# Mutating a minibinder against a Nocardiaceae thermonuclease family protein

A binder at this site has to grip a mostly helical surface where small side chains, alanine and threonine, lie among charged ones. It must bury enough surface to repay the cost of displacing water while accommodating those charges. The target is a thermonuclease family protein from Nocardiaceae, and the binder has 93 residues. All structures and outcomes here are computed predictions, untested by experiment.

Target sequence: MATTVAFLTPPSAQAYTTTATVVKVVDGDTIGVEYSDGRDDTVRILGIDTPETKHPDKAVECWGPEATAFATAELAGRVVTLSTDPTQDERDRYRRLLAVVDRDGWNYSIEAARAGAARAYIYDDNPATIYPQIQAAQQQAQAADRGLWGPPCNGAR

Starting binder: QKRRKEFLDEEERIIFKGIINFFYSEFTFFVREYKEAKEKGDEEKARYAERSIPETLERAKEVLTQQFPDFDEEEWELIKKVFEERAEEILSQ

Structure prediction before any mutation:
Amino acid sequence: MATTVAFLTPPSAQAYTTTATVVKVVDGDTIGVEYSDGRDDTVRILGIDTPETKHPDKAVECWGPEATAFATAELAGRVVTLSTDPTQDERDRYRRLLAVVDRDGWNYSIEAARAGAARAYIYDDNPATIYPQIQAAQQQAQAADRGLWGPPCNGAR
Amino acid sequence: QKRRKEFLDEEERIIFKGIINFFYSEFTFFVREYKEAKEKGDEEKARYAERSIPETLERAKEVLTQQFPDFDEEEWELIKKVFEERAEEILSQ
């Protein structure tokens, strides 16, 4: 008779938090990380959308490389905190982890939006928990003509 | 061979310059903060700014070295010199 091994009940489908090292910046809203156990993962950063740079079938969008530079300067090589959001699936259809990225008490999505390096973004009409803060930061960037909101892009895609 | 640097494509060049501009802005911000704090006698703010200046340079070098395989000490010394000359200009005003 097989004995069922009893493990701790898995956490509910609620948010969880983990740490990882950023080992690759794909673009302003997508990073590659390595966990302490050596596993790799790809993170799609919640609540923002940055101009496309790496799609083989699309032109590089205005401010795309600049958003990548911002993410690289802020995140490359750093240990970050990844937090899932209970309003969101854990992973998207490409198996990327959907997470908020925090660095030293500093939320990347909010600050990318504040800098004009990302747009506030709602996927599938389902806003992340921090979306209102991201939207407020975007409004600050728009009012100050920062990044993608200023020349030469002037808010255009 | 190191003397045969690969040309960066246009996107990579924009990213490279963007990273430098990011750190230049942070660096000059902290130099100005240091100057203003010293003028006002705000010693806590002055100490924070004073520490942040070299940390910004260290971070900039780390990021550029990690992200660009052909980036070397010679290029870094040129960039660092530009930053330091600007700091001198700010502090002398």

Each mutant is built from and compared with the reference, the best design up to that point. Mutated residues always belong to the binder.

## Helices 2 and 3 against target residues 53–78

Arg59Asp + Gln66Asn alters helix 3. Arg59 hydrogen-bonds to the backbone of target Ala73 and Ala76 and lies against the like-charged Arg78, while Gln66 only grazes target Val22, Ala76 and Gly77. Predicted binding falls sharply, and no reliable complex emerges. Aspartate cannot donate those hydrogen bonds and brings negative charge near target Glu74, a plausible cause, although Asn66 may contribute.

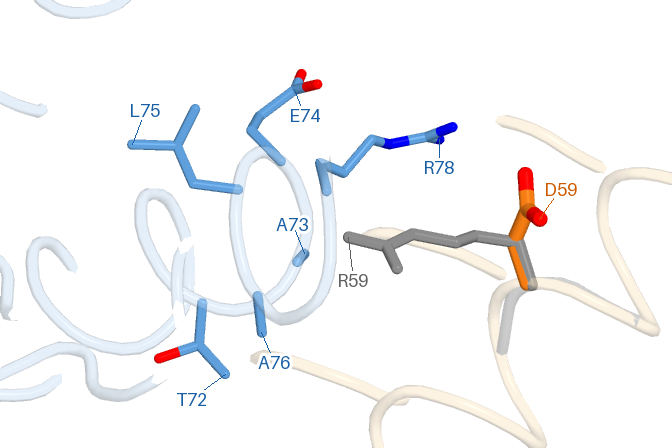
Arg59Asp laid onto the reference pose near target Ala73, Glu74, Ala76 and Arg78, with the old side chain gray, the new one orange and target residues blue. Only one of the repeated predictions is pictured each time, with dashes for its possible hydrogen bonds; the text counts only contacts that most of the models share.

Lys5Pro + Phe23Met replaces a helix 1 lysine without lasting target contact and a phenylalanine resting on target Ala73. According to the model, affinity probably drops steeply. The binder's placement becomes uncertain. Proline may disrupt helix 1, or flexible methionine may pack less well than the ring.

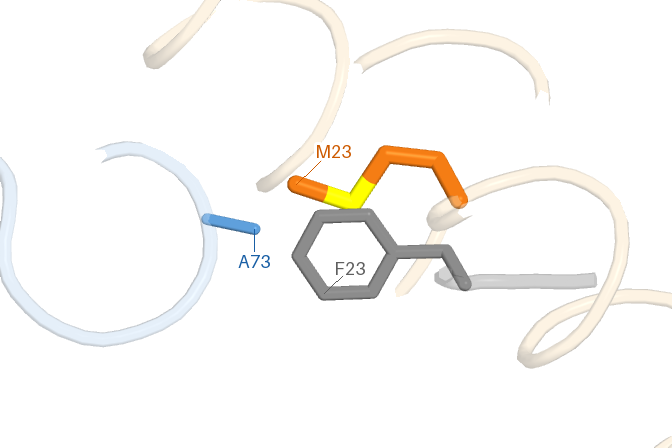
Phe23Met beside target Ala73.

Glu11Thr + Phe22Glu changes helix 2. Glu11 hydrogen-bonds to target Thr53, pairs with Lys54 and touches Pro65; Phe22 lies on target Phe70, Ala73 and Glu74. When both mutations enter the reference, predicted binding is greatly weakened. No dependable pose remains. A carboxylate near Phe70 and Glu74 would plausibly suffer both desolvation and repulsion, and threonine cannot keep the salt bridge.

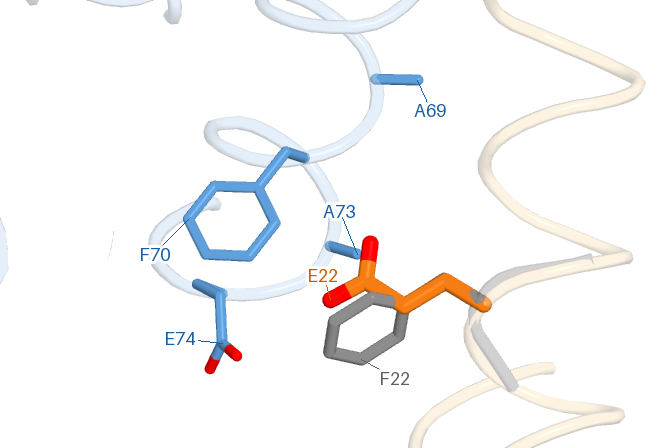
Phe22Glu laid onto the reference pose near target Ala69, Phe70, Ala73 and Glu74.

Glu11Ala + Glu26Asp removes the same Glu11 side chain and shortens Glu26, which has no stable target contact here. The pair is predicted to make the binder bind worse. Ala11 merely brushes target Pro65, and Asp26 remains unengaged. Binder Phe7 gains contact with target Val60, and binder Gln66 with Ala76 and the Val22 backbone. These gains apparently fail to offset the lost polar bonds of Glu11.

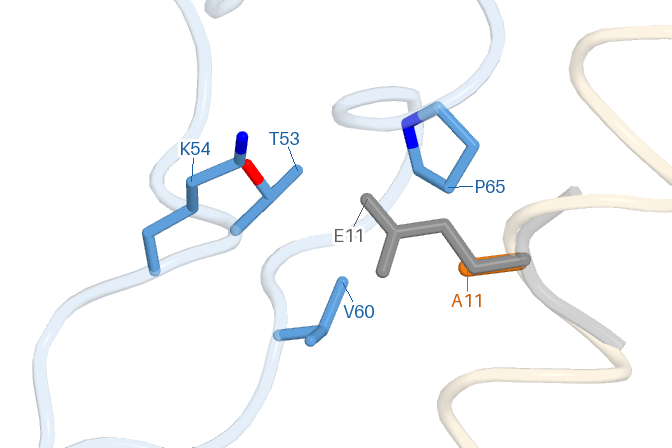
Glu11Ala with target Thr53, Lys54, Val60 and Pro65.

Glu11Tyr + Ile15Arg again replaces Glu11, together with an isoleucine covering target Pro65, Thr68 and Ala69. The modelled binder holds the target far less firmly. It finds no convincing orientation. Arginine probably suits this uncharged patch poorly, but the lost Glu11 salt bridge could also matter.

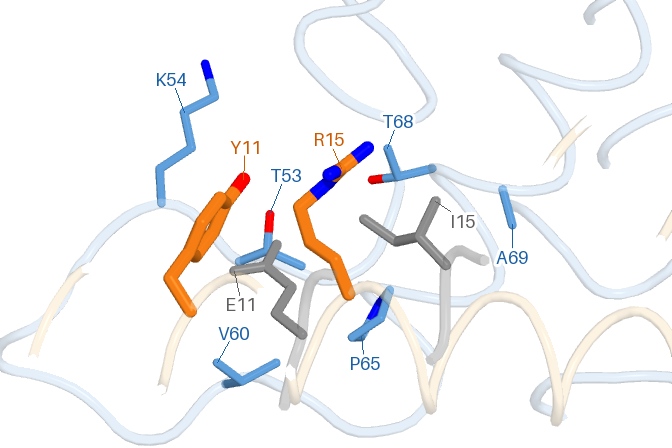
Ile15Arg and Glu11Tyr near target Thr53, Lys54, Pro65, Thr68 and Ala69.

Gln67Lys changes a helix 3 residue that leans on target Thr72. The computed effect on binding is strongly downward. The model cannot settle on a complex, and this mutation alone is responsible. Lysine may be costly to desolvate against threonine, though so modest a contact hardly explains the size of the loss.

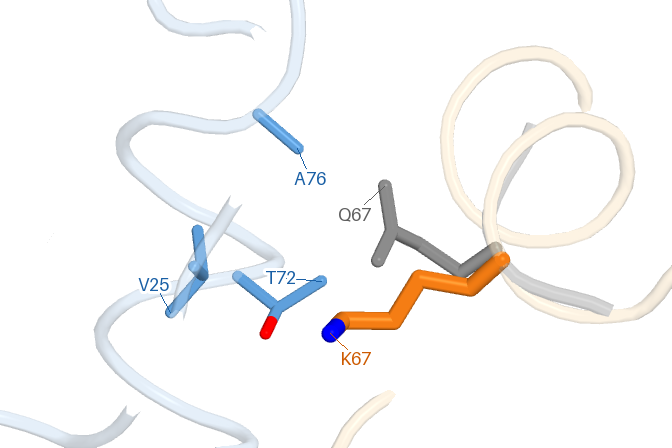
Gln67Lys laid onto the reference pose near target Val25, Thr72 and Ala76.

## Helix 2 and its flanking residues

Ile15Trp puts an indole in place of the isoleucine on target Pro65, Thr68 and Ala69. The model indicates that it probably boosts affinity, and this mutant becomes the reference. Trp15 covers target Thr68, Ala69 and Thr72. Binder Phe22 also reaches Ala69, while binder Gln67 leaves Thr72. A broad nonpolar face plausibly suits these low side chains and may help seat the helix.

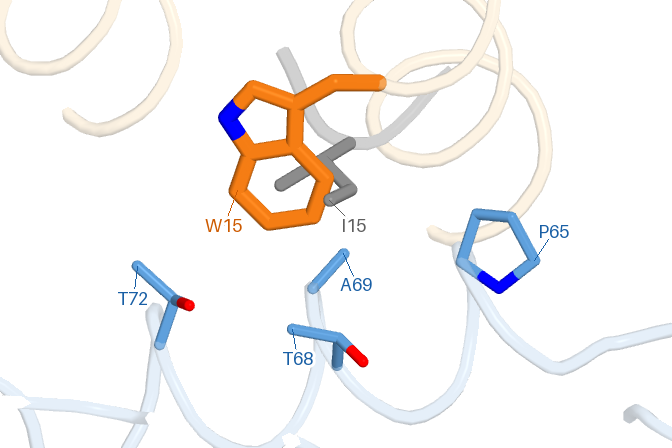
Ile15Trp with target Pro65, Thr68, Ala69 and Thr72.

Glu10Asp shortens a helix 2 residue with no persistent target contact. Its introduction leaves predicted binding essentially unchanged, and the reference stands. Asp10 is likewise free of the target, so keeping the charge probably suffices.

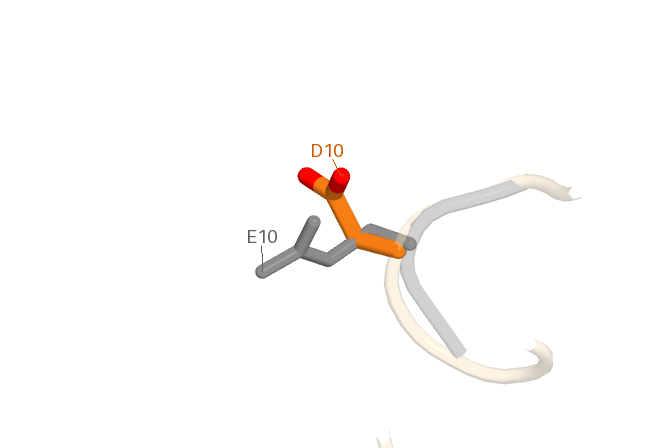
Glu10Asp, with no target residue close enough to be drawn.

Trp15Leu + Glu26Asp replaces the indole on target Thr68, Ala69 and Thr72 and a glutamate that now forms a salt bridge with target Arg146. The mutant is expected to bind about as well, and is not adopted. Leu15 only skims those residues, and Asp26 keeps the bridge. Binder Gln67 returns to Thr72, while binder Phe22 loses Ala69. Unless the mutations offset each other, position 15 apparently accepts a smaller hydrophobic residue, so bulk alone does not explain the advantage of tryptophan over isoleucine.

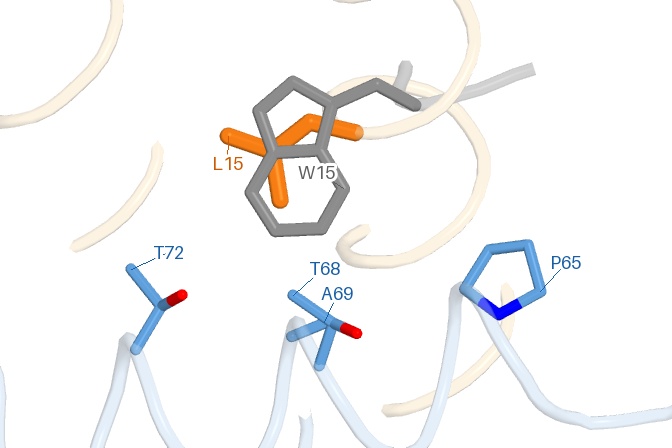
Trp15Leu with target Pro65, Thr68, Ala69 and Thr72.

Ile19Tyr + Glu26Asp enlarges the residue on target Ala69 and again shortens the partner of target Arg146. The predicted hold on the target loosens. Tyr19 contacts Ala69 and hydrogen-bonds to Thr72, Asp26 keeps its bridge, and binder Phe29 gains target Ala144. However, binder Trp15 shifts from Ala69 and Thr72 to Thr53 and Pro65, and binder Ile14 loses Pro65. Since Asp26 appears tolerated in the preceding mutant, crowding by tyrosine is the likelier cause, despite its new hydrogen bond.

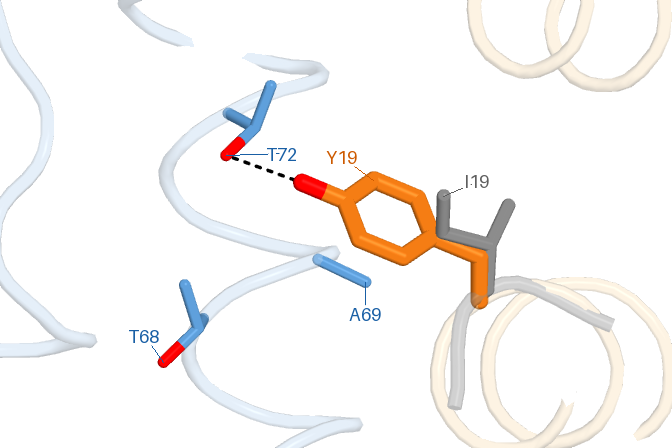
Ile19Tyr with target Thr68, Ala69 and Thr72.

Phe23Trp + Phe29Ile changes a ring that now just grazes target Ala73 and another that rests on target Arg146. Predicted binding moves steeply downward. No trustworthy pose is found. Tryptophan may not fit at position 23, or isoleucine may lack the flat face that suits arginine; their effects cannot be separated.

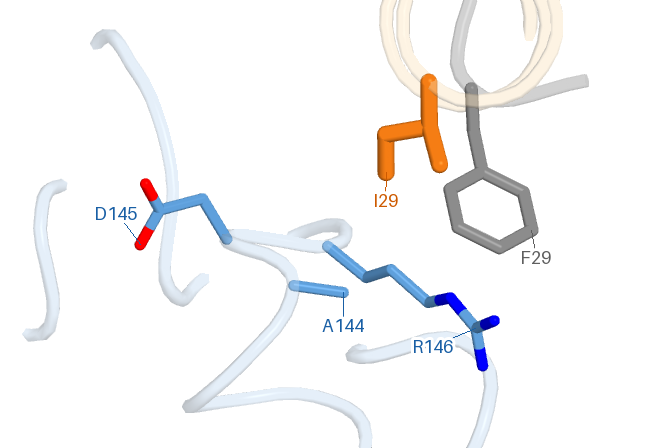
Phe29Ile near target Ala144, Asp145 and Arg146.

## The Glu74 edge and positions outside the interface

Arg4Tyr + Arg59Lys combines a helix 1 position lacking regular target contact with the arginine that bonds to the target Ala73 backbone near Arg78. The model suggests higher affinity, and both mutations pass into the reference. Tyr4 makes no lasting contact, and Lys59 lightly touches target Glu74. Lysine may ease repulsion from Arg78 while retaining the positive charge that Asp59 lacked, though an indirect contribution from Tyr4 remains possible.

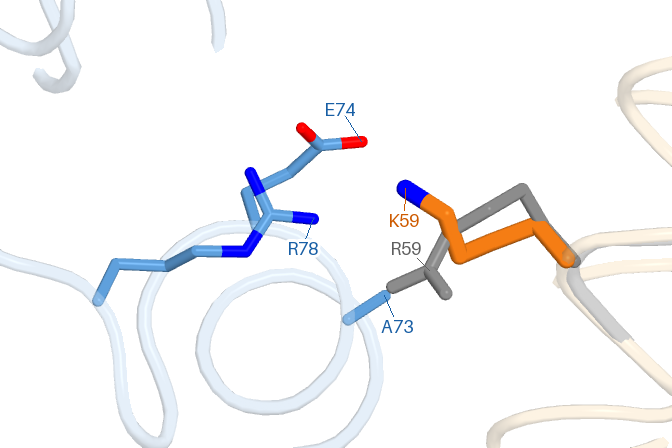
Arg59Lys with target Ala73, Glu74 and Arg78.

Ile20Val + Lys45Ser alters helices 2 and 3 at positions without stable target contact. Adding the pair weakens predicted binding, so it is dropped. Neither new residue engages the target, and contacts do not explain the result. Both favor helices less than the residues they replace, which might destabilize the binder.

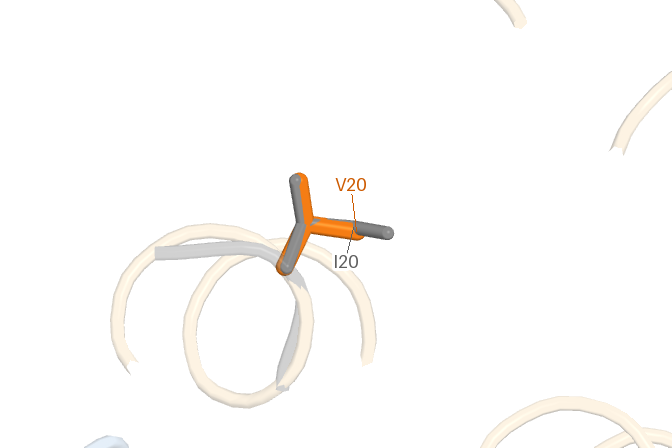
Ile20Val, with no target residue close enough to be drawn.

Glu6Asp + Lys17Gln alters helices 1 and 2, also at positions without stable target contact. The pair is predicted to make the binder bind better and is carried forward. Neither new residue engages the target, but binder Phe23 now settles onto target Ala73. The benefit is presumably indirect and cannot be assigned to either mutation.

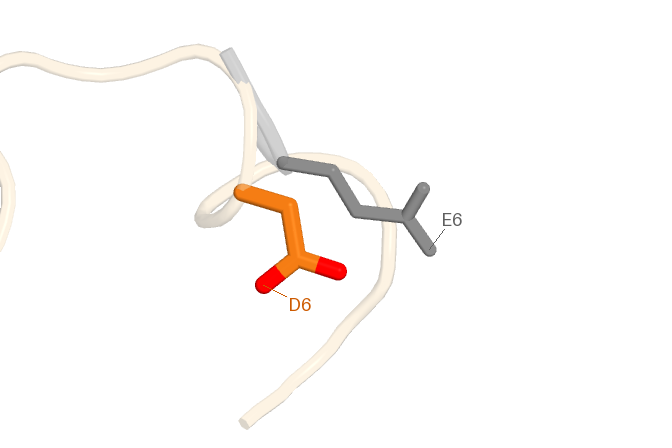
Glu6Asp, with no target residue close enough to be drawn.

## The Thr68–Ala69 patch

Trp15Lys replaces the indole, which in this reference covers target Thr68 and Ala69. The modelled binder grips far less firmly, and the reference is retained. No credible complex forms. As with arginine here, burying a charge on an uncharged patch is the probable difficulty, and this time no second mutation clouds the result.

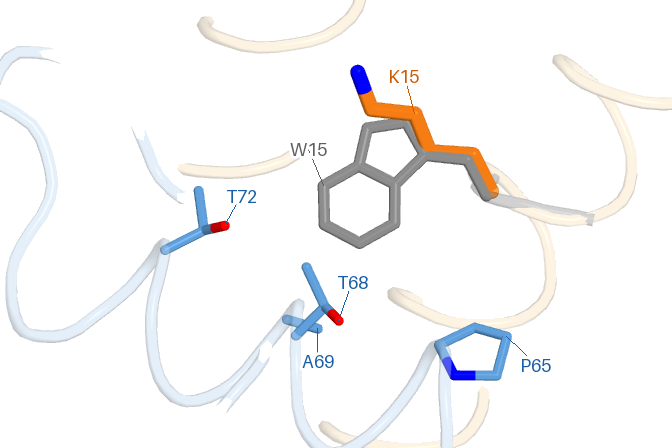
Trp15Lys laid onto the reference pose near target Pro65, Thr68, Ala69 and Thr72.

## The complex as a whole

The best design carries Arg4Tyr + Glu6Asp + Ile15Trp + Lys17Gln + Arg59Lys. Its interface is modelled with confidence, and its predicted binding far exceeds that of the starting binder.

Final binder: QKRYKDFLDEEERIWFQGIINFFYSEFTFFVREYKEAKEKGDEEKARYAERSIPETLEKAKEVLTQQFPDFDEEEWELIKKVFEERAEEILSQ

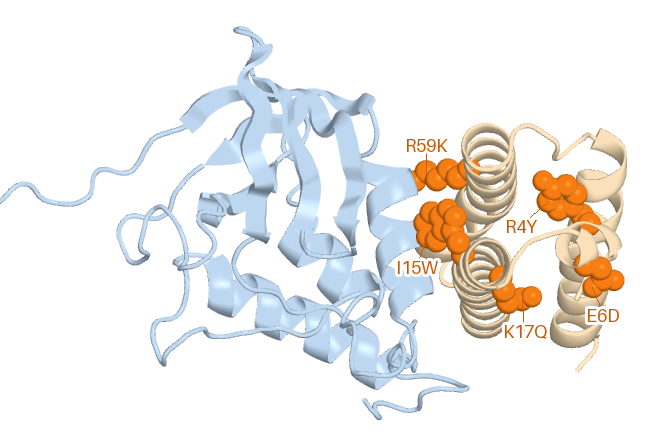
The final complex, with the target pale blue, the binder pale orange and side chains that differ from the start as orange spheres.

The predictions favor a nonpolar face on binder helix 2: Ile14 on target Pro65, Trp15 on Thr68 and Ala69, Ile19 on Ala69, Phe22 on Glu66, Ala69 and Phe70, and Phe23, joined by Val63 of helix 3, on Ala73. Position 15 suits tryptophan or, apparently, leucine. Position 19 seems to need a compact side chain, and the phenylalanines appear worth keeping, though each was changed only alongside another mutation.

Around this face, the favored design pairs Lys59 with target Glu74 and an acidic residue at 26 with target Arg146, which binder Phe29 also covers. Binder Asn21 hydrogen-bonds to target Glu66, and binder Ser25 touches Trp63, though neither was varied. Every mutant lacking Glu11 fares worse, although its early contacts are not evident in the final complex.

The predictions most clearly disfavor lysine at 15 and 67. Paired mutations also caution against arginine at 15, acidic residues at 22 or 59, tyrosine at 19 and proline in helix 1, and show that positions away from the target cannot be assumed neutral.